Variants of a minibinder against TsaE

The target was the tRNA threonylcarbamoyladenosine biosynthesis protein TsaE from Candidatus Ratteibacteria.

Target sequence: MEKRALILISKSPGETKRLGKKIGKLLLPGDTVALIGELGTGKTVFSKGIAQGLGIKRNLVRSPSFVLVKEYSGKIPLFHFDLYRLKRAEELNTLGYEEYFSGKGVVIIEWAEKAKNFLPEEYLKIELSFINENERKISLTVKGEDLKKRGILCQ

Starting binder: QSNAEIGRRFRAVINTPEFKRFAKRQGISVEDVREAVDEFVSSDSRMWALFALTYLTHAVDKFENQ

Predicted structure:
């Protein structure tokens, strides 16, 4: 069963980046973060925050809008997908996308809604939306299926 | 060091009248914060615990830096 989303309000791009940094400091190899939101809501700002939390130099991280994925070396490697230009989810098969989910690094996916069937069983979903010029609503949800949870928790 | 010990520290902060007033001013639901502590302490999912800890750390940092 999916948990209720927790809602945060960000009052600036700096605050959005700091939230991303907090998440990035806690991520381990094999973790996936799915970012969803309209253009300009701060997905890339959040992604730069995560990269900073992973220890990747902030000035190297750019959204890979034309190549679908960029790899960043570091203590924990970062695989940054941007699916904005993806026309069909099956194009990810040509990319050899499975190797990025092998557990060797952290995966960030901007525009993750374009390839829902390619996401792992468990991931952090982050939805960003406009409130006004400076403020963003940031919704955090953990996505996953735990069929054994019901059997174990039958206590 | 354990999630239960860390959770106890969060509960000590969020159950104060000062935090409740802060949360009201910021539009933060105290019930959501409490649920996040419970989730952090009790979840069998690492991703749920990570999600809860991120939320808690963000909310408490804002309170302590006001």
């Amino acid at each position: 069963m999916e948990k209720r989303a927790l809602i945060l309000i960000s009052k600036s791009p700096g605050e959005t980046k700091r939230l991303g940094k907090k998440i990035g400091k806690l991520l381990l190899p094999g973790d996936t973060v799915a970012l969803i939101g309209e253009l300009g809501t701060g997905k890339t700002v959040f992604s730069k925050g995560i990269a900073q939390g992973l220890g990747i130099k902030r000035n190297l991280v750019r959204s890979p809008s034309f190549v679908l994925v960029k790899e960043y070396s570091g203590k924990i490697p970062l695989f940054h997908f941007d699916l904005y230009r993806l026309k069909r989810a099956e194009e990810l098969n040509t990319l050899g996308y499975e190797e990025y989910f092998s557990g060797k690094g952290v995966v960030i996916i901007e525009w993750a809604e374009k390839a829902k069937n390619f996401l792992p069983e468990e991931y952090l979903k982050i939805e960003l939306s406009f409130i006004n010029e400076n403020e963003r609503k940031i919704s955090l949800t953990v996505k996953g299926e735990d069929l054994k949870k019901r059997g174990i928790l039958c206590q | 060091q354990s999630n239960a010990e860390i959770g106890r520290r969060f509960r000590a902060v969020i159950n104060t009248p000062e935090f409740k007033r802060f949360a009201k001013r910021q539009g933060i639901s105290v019930e959501d914060v409490r649920e996040a502590v419970d989730e952090f302490v009790s979840s069998d999912s690492r991703m749920w615990a990570l999600f809860a800890l991120t939320y808690l750390t963000h909310a408490v940092d804002k309170f302590e830096n006001q």

All structures here were computed, and each outcome reflects a prediction model's score for the interface rather than a measurement.

1. A36V, in the binder's third helix, was predicted to improve binding greatly. A36 had made no steady contact, whereas valine just reached the target's R4 and L6. Binder W48 also gained packing against L6, and E39 replaced D32 as a salt-bridge partner of R4. The added methyl groups probably helped the binder settle against this target strand. The mutant became the template for further changes.

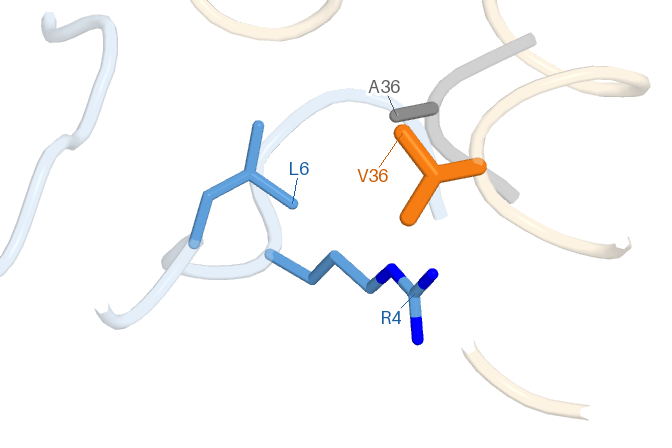
A36V beside target R4 and L6, with the old side chain gray, the new one orange and target residues blue. In every panel, a dashed line is a polar contact in that particular model; the text follows the consensus of the predictions, so the two can differ.

2. E39L with M47E was far inferior to the template by the score. E39 had paired with the target's R4, while M47, in the fourth helix, had nestled among target E122, Y123, L124 and V142. The mutant could not be placed with confidence. A carboxylate beside E122 and two hydrophobic residues seemed a likely cost, but its effect could not be separated from the loss of the R4 bridge.

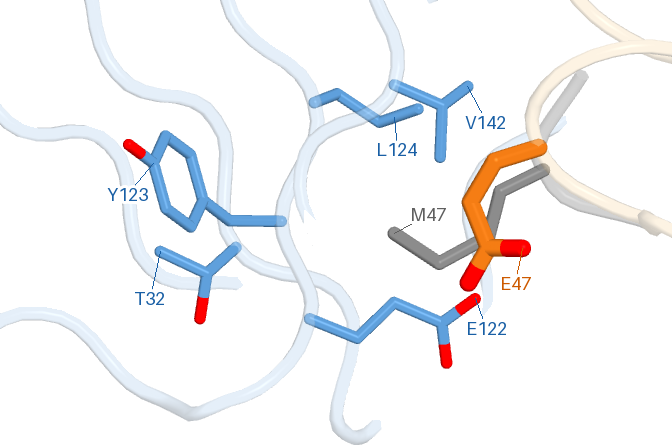
M47E, laid onto the template's pose, with target T32, E122, Y123, L124 and V142.

3. D61L was predicted to impair binding severely. Near the end of the fourth helix, D61 had formed a salt bridge with the target's K22. Leucine offered no charge to pair with that lysine, and no reliable pose emerged, suggesting that the bridge helped hold this end of the helix in place.

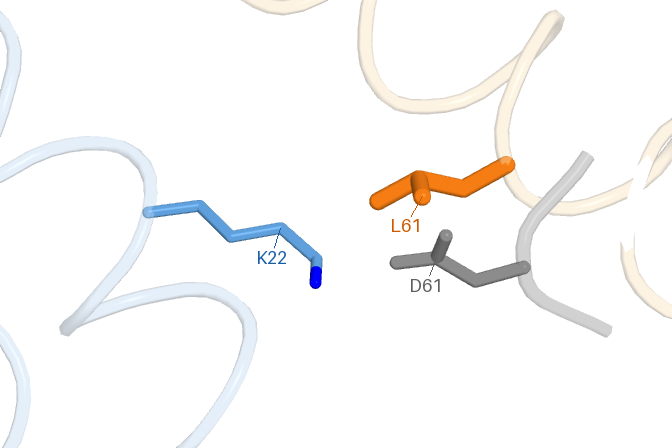
D61L and the target's K22.

4. Combining R46E and Y55H gave a much inferior score. R46 had lain against target L28 and paired with D31, and Y55 had covered target L6 and L8. The mutant's position was uncertain. Repulsion from D31, poorer cover of the leucines by a smaller, more polar ring, or both could have been responsible.

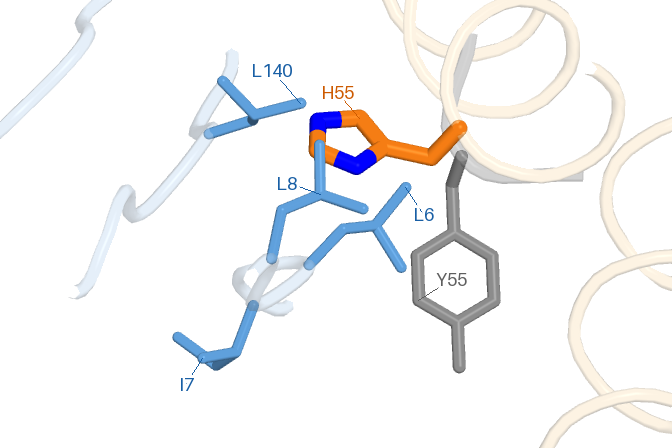
Y55H, superposed on the template's pose, near target L6, I7, L8 and L140.

5. F51Q strongly impaired predicted binding. The phenyl ring had occupied a largely hydrophobic patch formed by the target's I23, L124, I126, L140, T141 and V142. With glutamine there, the binder found no convincing placement, plausibly because burying an amide meant giving up hydrogen bonds to water with little in return.

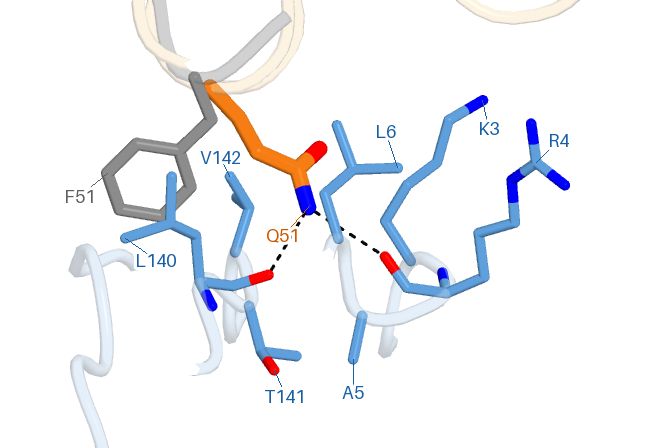
F51Q among target residues including L6, L140, T141 and V142.

6. By the score, R46Y was far inferior to the template. It removed the salt bridge to target D31 and left the binding mode unresolved. Tyrosine could in principle have leaned on target L28 as arginine had, so the positive charge was probably what it failed to replace.

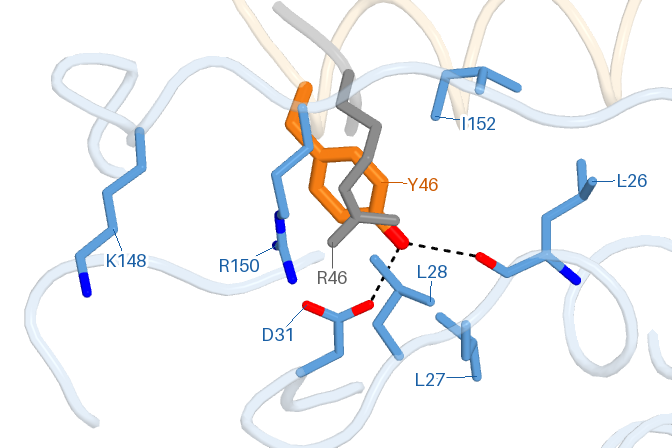
R46Y with nearby target residues, including L26, L27, L28 and D31.

7. L50F was predicted to impair binding sharply. L50 had fitted against the target's I23, L26 and L27, where a helix gave way to a loop. Phenylalanine kept the position hydrophobic, so its size or rigid shape was the likelier problem, although there was no dependable pose in which to check this.

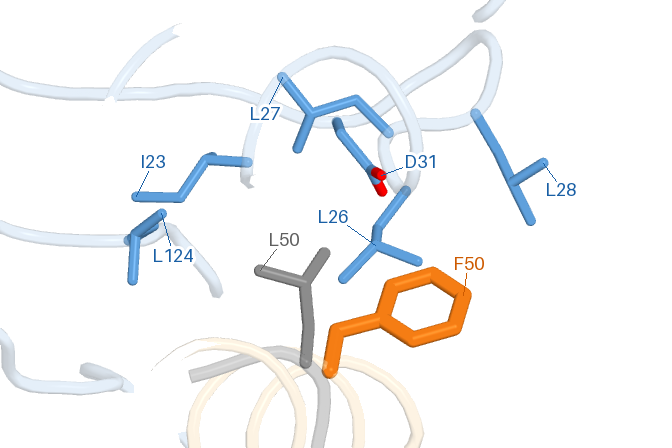
L50F near target I23, L26, L27, L28, D31 and L124.

8. The mutant carrying E39Y and L50S was also far inferior by the score. It lost both the charge that had paired with target R4 and the leucine that had met I23, L26 and L27, and it did not dock convincingly. Serine seemed too small and polar for that patch, but either change may have contributed.

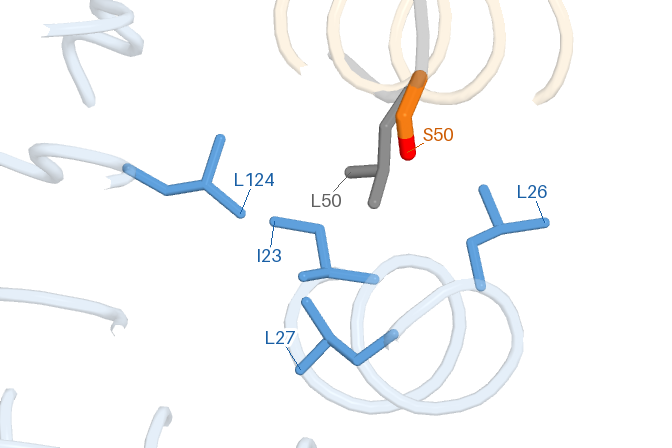
L50S, overlaid on the template's pose, with target I23, L26, L27 and L124.

9. With E35A, predicted binding was greatly impaired. E35 had reached from the third helix to form a salt bridge with target R4, whereas alanine made no lasting contact. The binder shifted, and despite some new contacts, its E39 also let go of R4, W48 left target L6 and L50 left target I23. The E35 bridge thus appeared to help set the orientation of the whole binder.

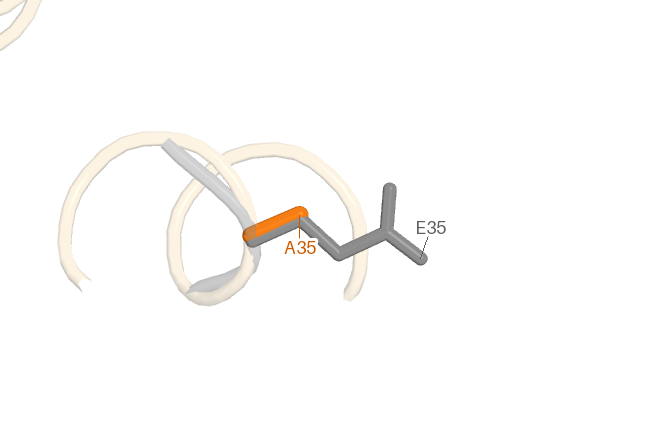
E35A, with the template laid onto the new pose and no target residue close enough to draw.

10. F51L was far superior to the template by the score. Leucine kept the contacts with target L124, L140, T141 and V142 but gave up I23 and I126, while binder H58 gained packing against target K22. The contacts alone did not explain so large a gain. Perhaps a smaller, still nonpolar side chain let the helix sit more comfortably on the strands. This mutant, carrying A36V and F51L, became the template.

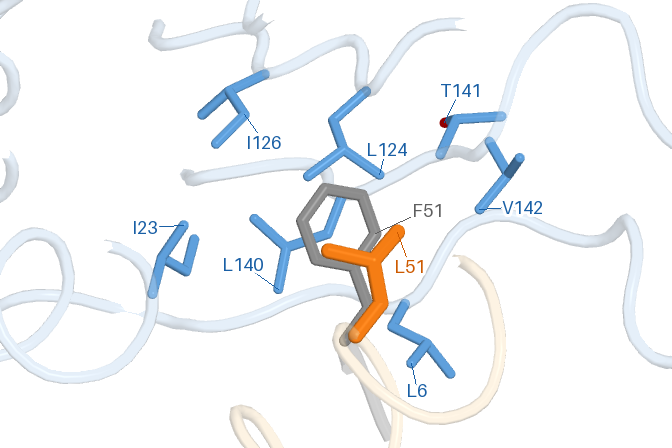
F51L amid target L6, I23, L124, I126, L140, T141 and V142.

11. L53Q left predicted binding essentially unchanged. Glutamine rested against the target's L26 as leucine had, presumably using its methylene groups while the amide stayed in solvent. The position seemed tolerant of polarity, and the template was kept as it was.

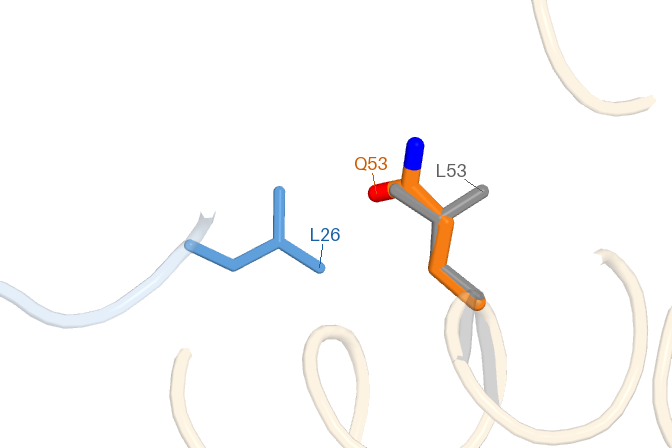
L53Q next to target L26.

12. L53Q together with A59I was predicted to improve binding. Q53 again lay against target L26, and I59 reached target L8, where alanine had made no steady contact. Binder H58 gained a hydrogen bond to target K22, while binder Q26 lost one to target K11. Since L53Q alone had been neutral, the gain most likely came from isoleucine extending the hydrophobic contact along the strand. Both changes entered the template.

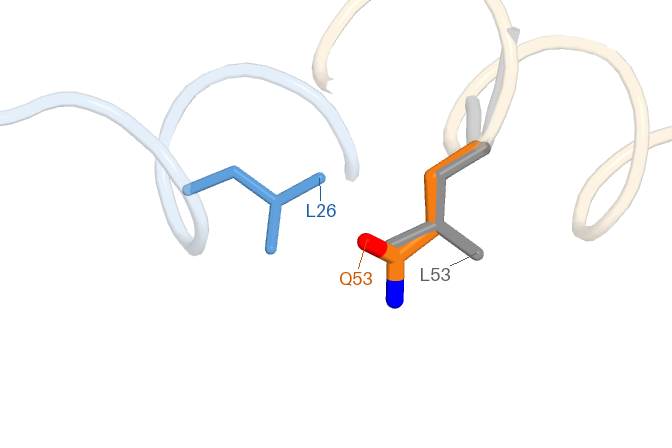
The L53Q change of the double mutant, beside target L26.

13. Pairing D44K with Y55H made the design markedly inferior by the score. Neither residue at loop position 44 engaged the target, and H55 still touched target L6 and L8, so the contacts offered no clear explanation. Histidine may have covered those leucines less well than tyrosine, but a cost from the reversed loop charge could not be excluded.

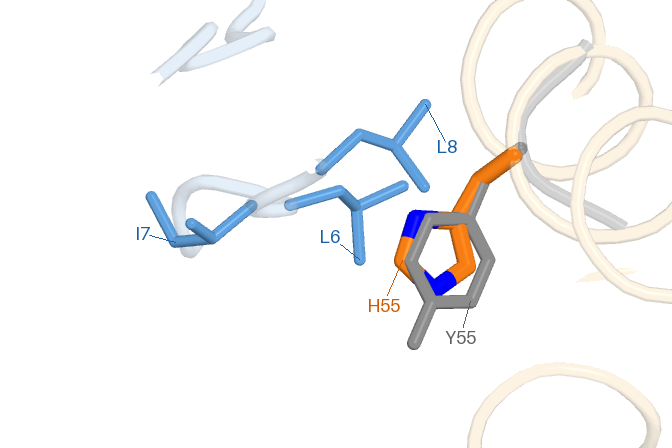
Y55H alongside target L6, I7 and L8.

14. L51Y and Q53F together were predicted to impair binding heavily. Y51 kept much of the hydrophobic patch and hydrogen-bonded to the backbone of target R4, while F53 stayed on target L26. The binder moved, however, pulling its W48 off target L6 and its L50 off target L27 and L124. A bulky, hydroxyl-bearing ring at 51 could have forced the shift, though neither change was tested alone.

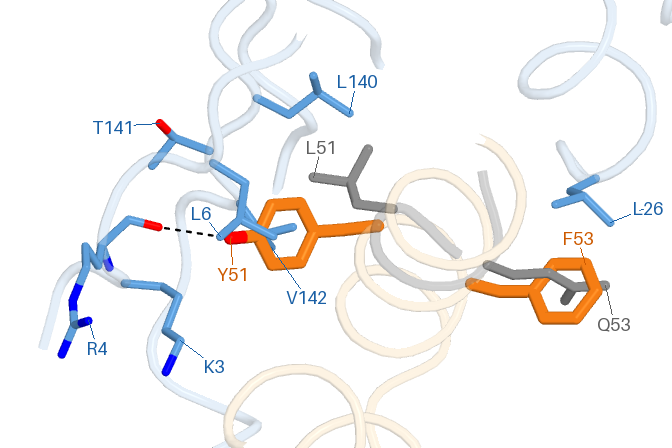
L51Y and Q53F with target residues including R4, L6, L26, L140 and V142.

15. The score ranked Y55R as far inferior to the template. Arginine kept contact with target L6 but lost L8, and formed hydrogen bonds to the backbone of target E2 and A5. In the altered pose, binder E35 no longer paired with R4, and both V36 and W48 left L6. The new polar contacts apparently did not make up for the lost packing and salt bridge.

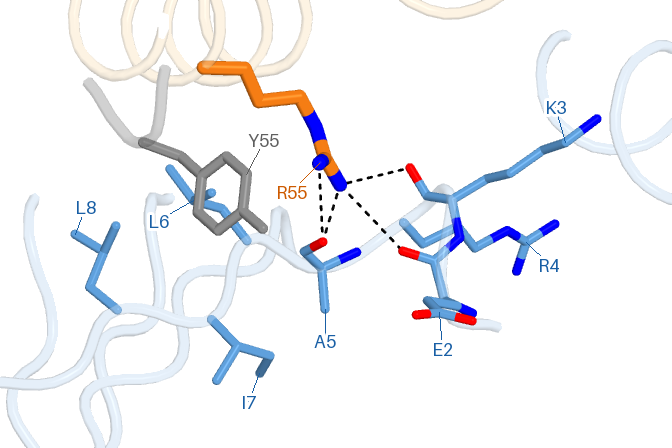
Y55R beside the target segment from E2 to L8.

16. D44P made no appreciable difference to the score. Aspartate had made no steady contact, and proline only grazed the target's K149, while binder M47 lost its contact with target D31. The loop seemed to accept a more rigid residue without benefiting, and the change was not carried forward.

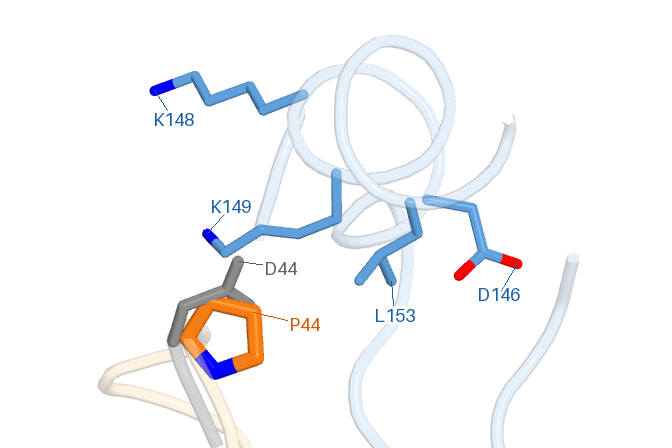
D44P near target D146, K148, K149 and L153.

The best design was mutant 12, which carried A36V, F51L, L53Q and A59I. It was far superior to the starting binder by the score, and its interface was predicted with confidence.

Its sequence: QSNAEIGRRFRAVINTPEFKRFAKRQGISVEDVREVVDEFVSSDSRMWALLAQTYLTHIVDKFENQ

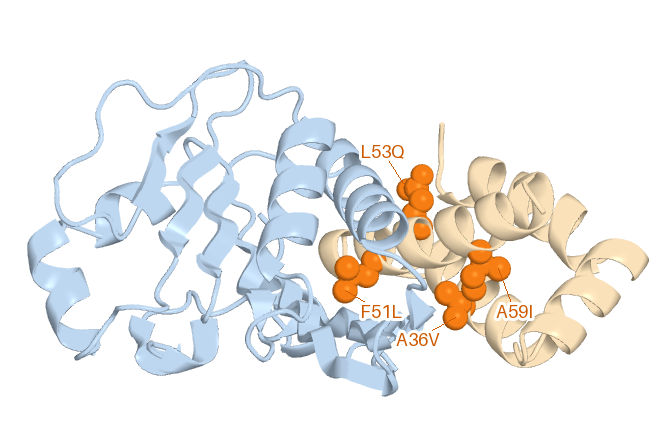
The final complex, with the target pale blue, the binder pale orange and side chains that differ from the start as orange spheres.

Overall, the predictions favored a binder whose fourth helix laid a closely fitted hydrophobic face across the target's strands and adjoining helix. Leucine was the best residue tried at both 50, against target L26, L27 and L124, and 51, against L124 and L140 to V142. Binder M47 and W48 packed alongside, though neither was tested alone. Target L6 and L8 were best covered with valine at 36, tyrosine at 55 and, by inference, isoleucine at 59.

Around that face, the predictions favored complementary charges: binder E35 for target R4, R46 for D31 and D61 for K22. Binder H58 and K62 also made polar contacts with target E15 but were never varied. Position 53 tolerated glutamine, and 44 tolerated proline. The changes to avoid were removing the charge at 35, 46 or 61, placing an aromatic ring at 50, introducing a polar side chain at 51, and trading the tyrosine at 55 for a charged residue.